Single-residue changes in a nanobody against a Streptococcus EutP/PduV family protein

Target, a EutP/PduV family microcompartment system protein (possibly one domain of it): MRKRLLLIGPSDEENIKLLYFLENNTSLHIRPSIMYYDKTILFPSTYLRSPWMKKHLIAMQQNANCVLMLASCKSQRGIYSPNFAKAFRVPSIGVILYDETQLEERVSDCKMELINAGVDEIVELNLKNSVECNRFLQKIRLDDKEGSS

Starting nanobody (VHH): EVQLVESGGGVVQPGGSLRLSCAASGFTLRTNDMYWYRQAAGIERELIASIFTDGRTWYVDSVKGRFTISRDNSENTMYLQMNSLRAEDTGLYYCAKSKPSGIIRVRGPDNPELVWGQGTLVTVSS

A model of the two together, with the target as the first chain:
Amino acid sequence: MRKRLLLIGPSDEENIKLLYFLENNTSLHIRPSIMYYDKTILFPSTYLRSPWMKKHLIAMQQNANCVLMLASCKSQRGIYSPNFAKAFRVPSIGVILYDETQLEERVSDCKMELINAGVDEIVELNLKNSVECNRFLQKIRLDDKEGSS
Amino acid sequence: EVQLVESGGGVVQPGGSLRLSCAASGFTLRTNDMYWYRQAAGIERELIASIFTDGRTWYVDSVKGRFTISRDNSENTMYLQMNSLRAEDTGLYYCAKSKPSGIIRVRGPDNPELVWGQGTLVTVSS
Repeated sequence: MRKRLLLIGPSDEENIKLLYFLENNTSLHIRPSIMYYDKTILFPSTYLRSPWMKKHLIAMQQNANCVLMLASCKSQRGIYSPNFAKAFRVPSIGVILYDETQLEERVSDCKMELINAGVDEIVELNLKNSVECNRFLQKIRLDDKEGSS
Repeated sequence: EVQLVESGGGVVQPGGSLRLSCAASGFTLRTNDMYWYRQAAGIERELIASIFTDGRTWYVDSVKGRFTISRDNSENTMYLQMNSLRAEDTGLYYCAKSKPSGIIRVRGPDNPELVWGQGTLVTVSS
């Protein structure tokens, strides 16, 4: 059994876009709670603003394959404190979803926030670009088959 | 061909200063996010400073207030001014840029998604 990806981020809209991509399913039932899907655990954006729920996040991430941390380039407000990701025991990957409407300054803001948060890697991802999508899936090993059942 | 060449390393006493240069060819510095990394013996390369296309900068806490990243667009060259140097600043210093749509590794042993120079050695010893 493969562990799930833990998905967090400040924007439910962008979190859900990435979720649909990861699960390859746009008919998923979304609730305002922590949701377990086939490949993904979705952490509600409102929980990131709660100190108590951040403690819960730290407790649960150790059972994930990695933590995907979205930064929203459509929102001007960051959410991750400095060194936020240093508490994780599993890899952390900052994800910046971009498209043709993004300003370079806002992408740079997202990079700065994720670097300061201490993520292990940052990926810029256009969900309409199949080459980038395939590279991202291989990096997070969603298509990776384990040697045992 | 994209190339980055670091220079300006040397031996300096604690408390001293050095200015590193990163000469770029094959691309325009102004339109690319640029990075400085350092690597101490036996340790992975670490990101220590960044300058973004909009001119804003970022520094890792251990160098903040002591190091200043800048660029000269007319010379297509990036700089790292290092002041108040400490023994723990000793290491190889690399400049880097991301490939288009690249993955940026903040810390790690291998980062094939960045374009690197060959490094310049800084030694801080009394």

The target site combines strand residues Ile93 and Glu121 to Glu124, the Gly118 to Asp120 loop, and helical residues including Lys86, Lys111, Met112, Ile115, Arg135, Phe136 and Lys139. Numbering is sequential along each chain and follows no antibody scheme. All structures are modeled, so every effect on binding is a prediction rather than a measurement. Each variant is made from, and compared with, the best design so far, called the template.

(1) V106Y, in CDR3, is predicted to diminish binding. Neither the starting design nor this variant is placed reliably on the target, so contacts cannot explain the result.

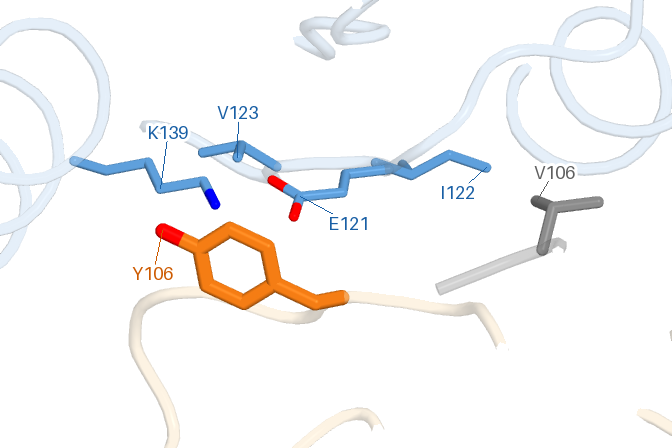
V106Y near target Glu121, Ile122, Val123 and Lys139, with the old binder laid onto the new pose (old side chain gray, new orange, target residues blue). These views use one predicted model apiece and draw its polar contacts as dashes; some don't hold up in repeat predictions, and the text doesn't count them.

(2) I104Y, also in CDR3, is expected to give a weaker binder. A large aromatic side chain replaces a branched aliphatic one, but the binding geometry remains too uncertain to interpret.

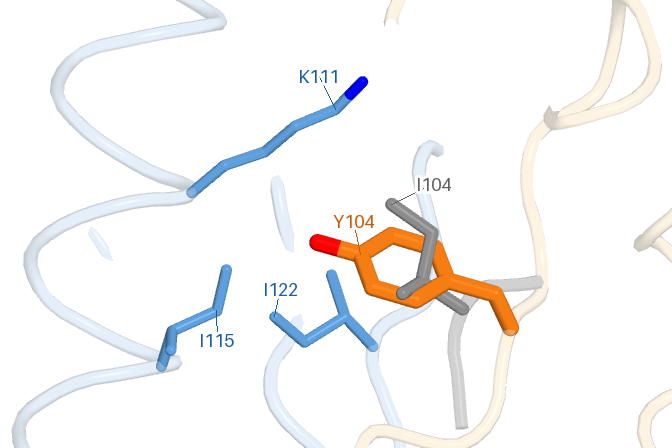
I104Y with target Lys111, Ile115 and Ile122.

(3) For I104P, the predicted effect is negative. Proline restricts the backbone and removes an amide hydrogen, although without a dependable model of the complex neither can be named as the cause.

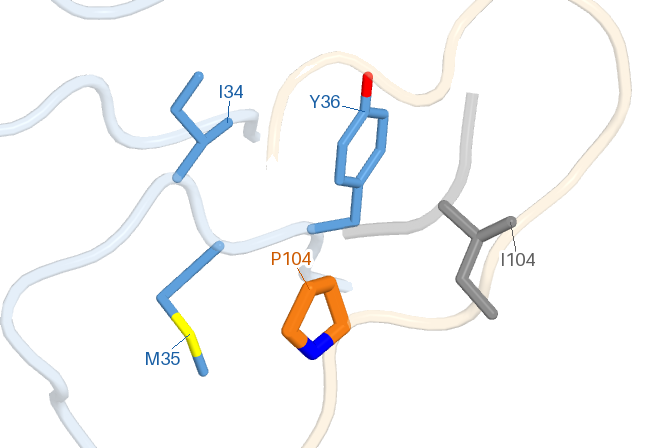
I104P near target Ile34, Met35 and Tyr36, with the old binder laid onto the new pose.

(4) S101G, in CDR3, is predicted to stabilize the complex. The binder now adopts a defined position, with Gly101 only grazing target Glu124, Glu132 and Arg135. Glycine probably helps through its small size or backbone freedom. This variant becomes the template.

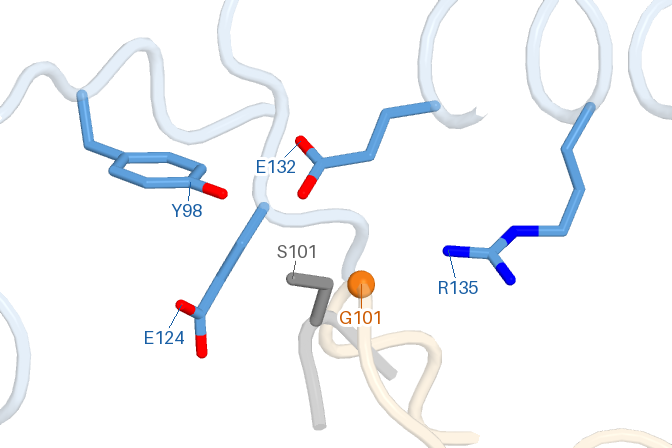
S101G with target Tyr98, Glu124, Glu132 and Arg135.

(5) I104L leaves predicted affinity about the same. Side-chain packing shifts from target Lys111 to Ile115 and Ile122, while the main-chain hydrogen bond to Ile122 persists. That bond may matter more than which aliphatic isomer is present. The template keeps Ile104.

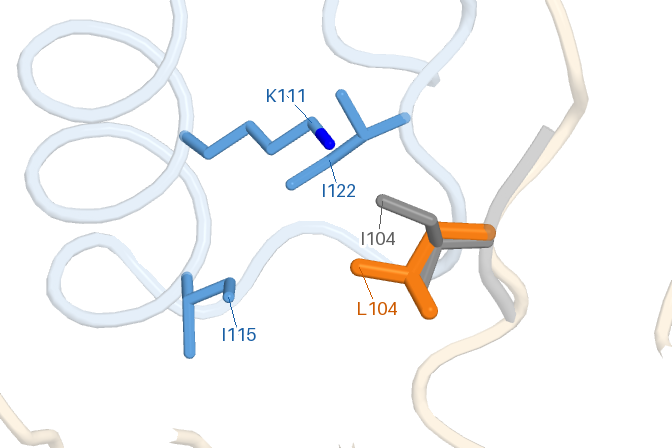
I104L with target Lys111, Ile115 and Ile122.

(6) With W58Y, in CDR2, predicted affinity decreases. Tryptophan rests on target Ile115 and hydrogen-bonds to Asn116. Tyrosine touches both but lacks the hydrogen bond, which plausibly accounts for the loss.

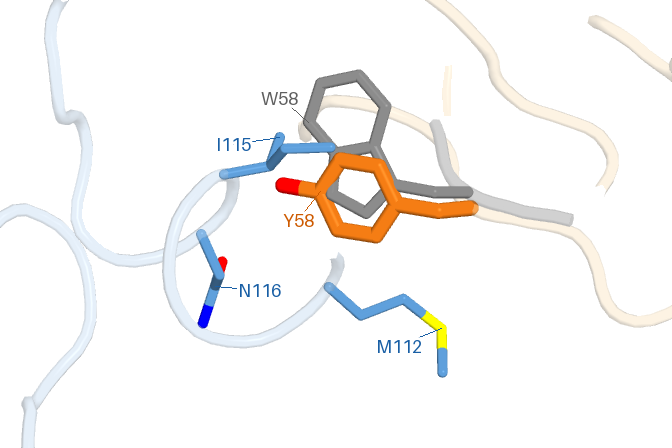
W58Y with target Met112, Ile115 and Asn116.

(7) G101K is predicted to destabilize the complex. Lysine reaches target Tyr98, Glu124 and Glu132 and forms a salt bridge with Glu124, but binder Gly102 loses its main-chain hydrogen bond to that glutamate. The added contacts apparently do not compensate for disturbing the loop backbone.

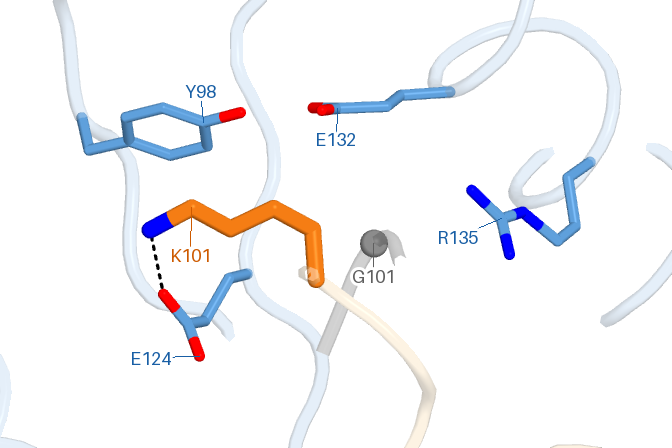
G101K with target Tyr98, Glu124, Glu132 and Arg135.

(8) For W58Q, the predicted effect is roughly neutral. Glutamine retains the contact with target Ile115 and the hydrogen bond to Asn116, and also touches Met112 and bonds to its backbone. Together with W58Y, this suggests that hydrogen bonding matters more here than an aromatic ring. Trp58 stays in the template.

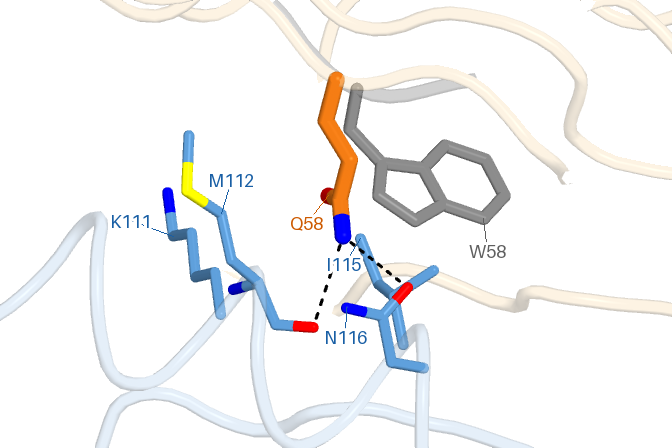
W58Q with target Lys111, Met112, Ile115 and Asn116.

(9) I103F, in CDR3, is predicted to boost binding greatly. Isoleucine contacts target Val123 and Arg135, whereas phenylalanine lies against Ile93, Glu121, Val123, Phe136 and Lys139. The ring seems to fill a largely hydrophobic pocket between strands and helix. Binder Trp58 and Val106 also gain packing, although Gly102 loses its bond to target Glu124. The change is carried forward.

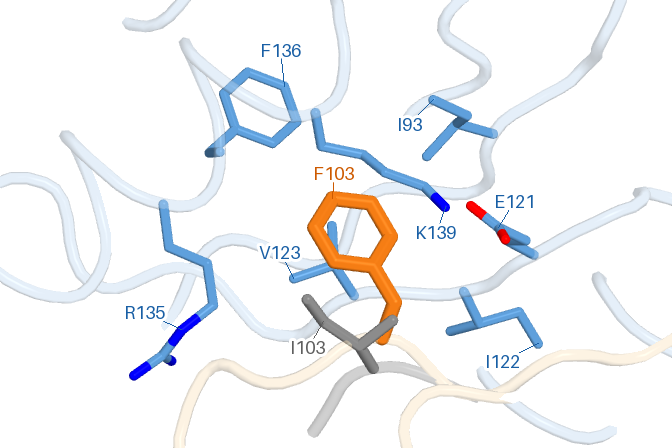
I103F with target Ile93, Glu121, Val123, Arg135, Phe136 and Lys139.

(10) The F103S variant is expected to be a weaker binder. Serine hydrogen-bonds to target Glu121 and still touches Val123, but gives up Ile93, Phe136 and Lys139. A small polar group appears to be a poor substitute for the ring's nonpolar surface.

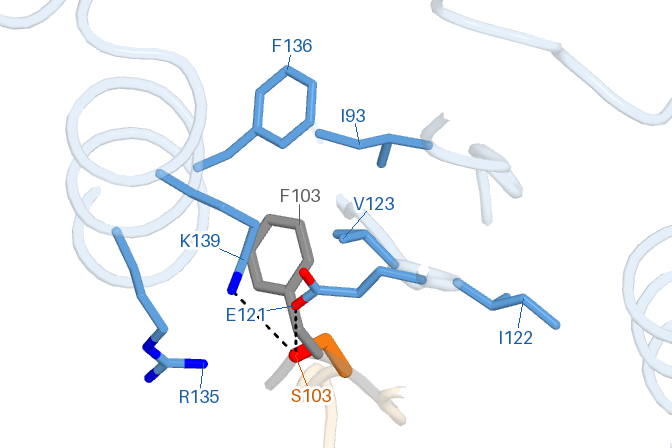
F103S with target Ile93, Glu121, Val123, Phe136 and Lys139.

(11) With R105F, in CDR3, predicted affinity is essentially unchanged. Arginine forms a salt bridge with target Glu121 but also sits near the positively charged Lys139, while phenylalanine merely brushes Asp120 and Glu121. Losing an attraction and a repulsion together may balance out. The template retains Arg105.

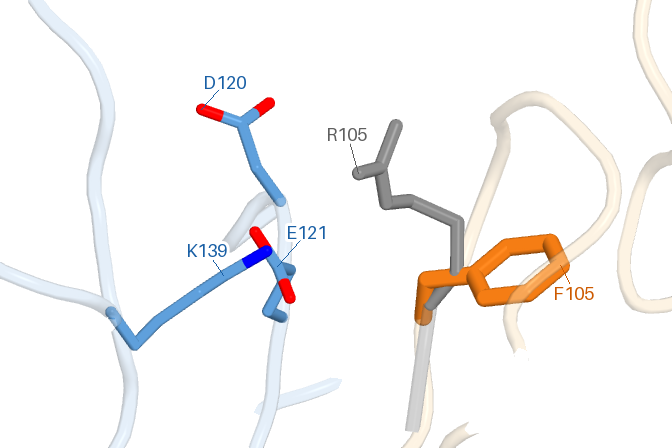
R105F with target Asp120, Glu121 and Lys139.

(12) G101Y is predicted to diminish binding. In the current template, the Gly101 backbone hydrogen-bonds to target Arg135. Tyrosine keeps this bond and adds contact with target Val131 and Glu132. However, binder Pro100 and Tyr35 lose their hydrogen bonds to target Arg135 and Lys111, respectively, suggesting that the added bulk shifts the interface.

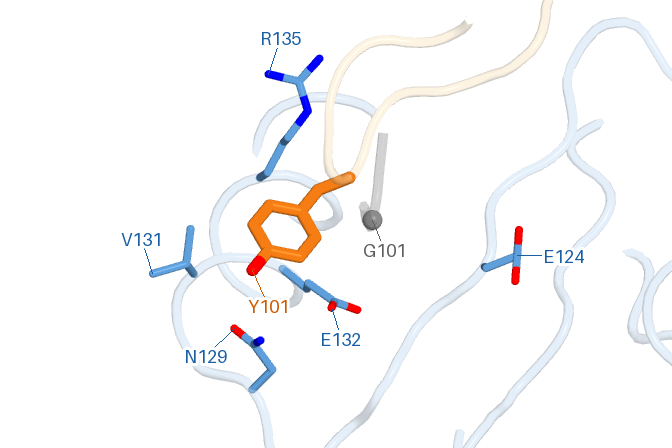
G101Y with target Val131, Glu132 and Arg135.

(13) R107E, in CDR3, is predicted to destabilize the complex severely. Arginine hydrogen-bonds to the backbone of target Gly118 and holds Asp120 through both a salt bridge and a main-chain bond. Glutamate loses all of these and pairs with target Lys86 instead. A negative charge is probably ill suited to this acidic loop.

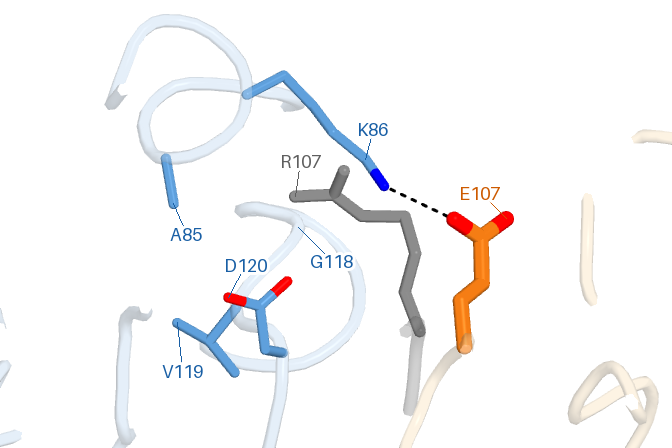
R107E with target Lys86, Gly118 and Asp120.

(14) For G101W, the predicted effect is negative. Tryptophan lies against target Val131 and Glu132 and hydrogen-bonds to the latter, but the backbone bonds from binder positions 100 and 101 to target Arg135 disappear. Binder Tyr35 and Arg107 also lose hydrogen bonds. As with lysine and tyrosine, new contacts seem to come at the expense of existing ones.

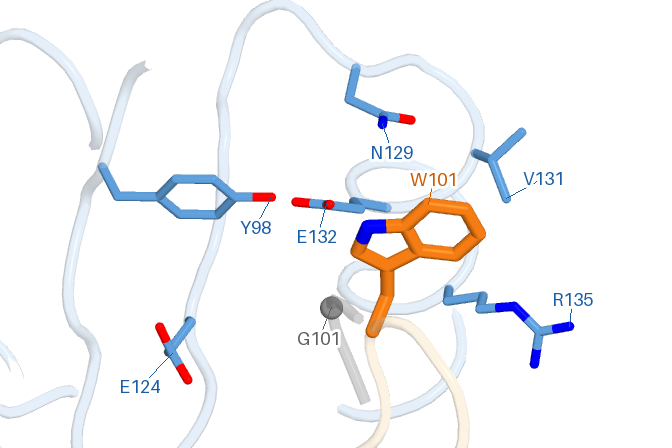
G101W with target Val131, Glu132 and Arg135.

(15) With L114M, in CDR3, predicted affinity increases. Neither side chain makes lasting contact with the target, and the only new contact is between binder Arg107 and target Gly118. The contacts do not clearly explain the gain, which may arise indirectly through loop shape. Met114 joins the template.

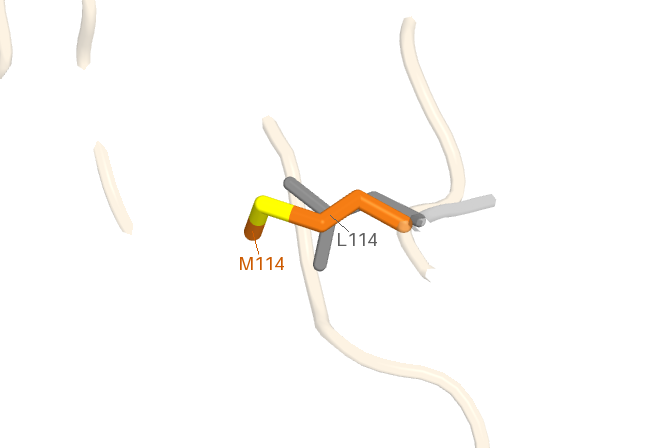
L114M, with no target residue close enough to be drawn.

(16) V106L is expected to bind about as well as the template. Leucine preserves packing against target Ile115, Val119 and Ile122 and the main-chain bond to Asp120, while binder Arg107 trades some contacts for another. The position appears to tolerate a slightly larger aliphatic group. The template keeps Val106.

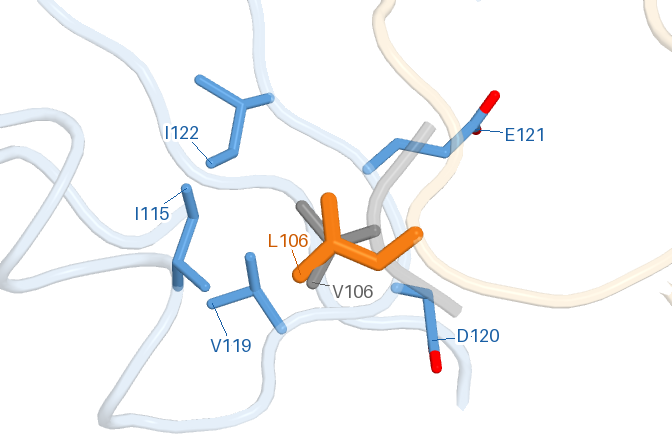
V106L with target Ile115, Val119, Asp120 and Ile122.

(17) The reversion F103I is predicted to diminish binding. Isoleucine touches target Val123 and Lys139 but no longer Ile93, Glu121 or Phe136. Binder Gly102 regains its bond to target Glu124, which is apparently worth less than filling the pocket.

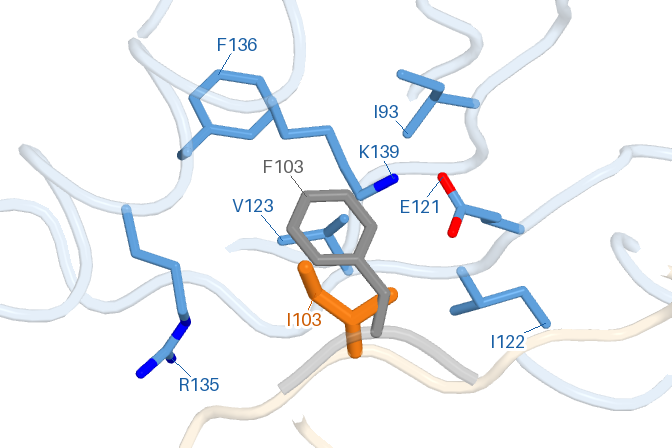
F103I with target Ile93, Glu121, Val123, Phe136 and Lys139.

(18) With F52L, in CDR2, predicted affinity decreases sharply. Phenylalanine spans target Ser108, Lys111 and Met112 on a helix face, whereas leucine misses Lys111. Binder Arg107 also loses its packing against target Gly118. The flat ring may cover the lysine's aliphatic stem in a way that leucine cannot.

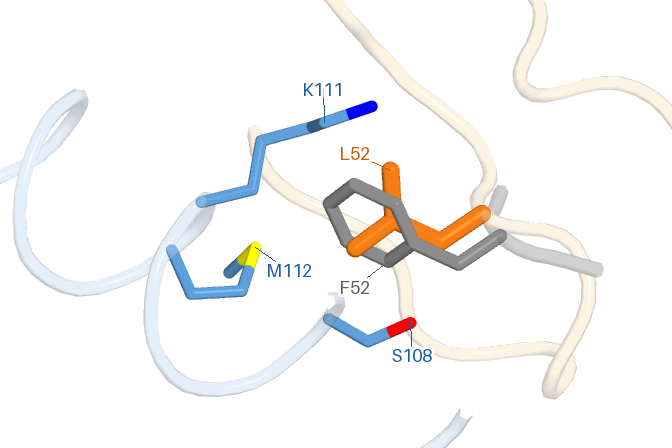
F52L with target Ser108, Lys111 and Met112.

The best design overall, S101G/I103F/L114M, has a confidently modeled interface and is expected to be a much stronger binder than the starting nanobody.

Final sequence: EVQLVESGGGVVQPGGSLRLSCAASGFTLRTNDMYWYRQAAGIERELIASIFTDGRTWYVDSVKGRFTISRDNSENTMYLQMNSLRAEDTGLYYCAKSKPGGFIRVRGPDNPEMVWGQGTLVTVSS

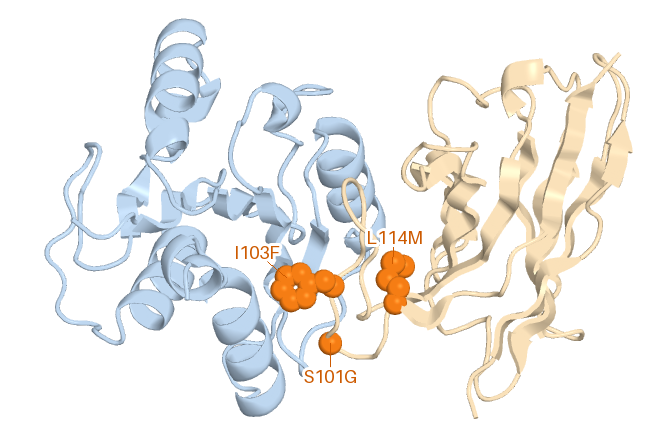
The final complex, with the target pale blue, the binder pale orange and the side chains that differ from the start as orange spheres.

Against this target, the predictions favor a CDR3 that runs along the strand edge and adjoining loop, with main-chain bonds from binder Ile104 to target Ile122 and from binder Val106 and Arg107 to target Asp120. Binder position 103 does best with an aromatic ring against target Ile93, Val123 and Phe136, and position 107 with a positive side chain for target Asp120. Aliphatic residues suit binder positions 104 and 106, and glycine suits 101. Methionine is preferred to leucine at 114, while 105 accepts either arginine or phenylalanine.

On the neighboring helix, the predictions favor phenylalanine at binder position 52 and a side chain at 58 that both covers target Ile115 and hydrogen-bonds to Asn116. Modeled salt bridges from binder Asp33 and Arg56 to target Lys111 and Asp109, respectively, add to this face, although no variant tests them. The binder changes to avoid, by these predictions, are a negative charge at 107, leucine at 52, smaller side chains at 103, bulk at 101 and tyrosine at 58. Tyrosine at 104 or 106 and proline at 104 are also disfavored, on the weaker evidence of uncertain models.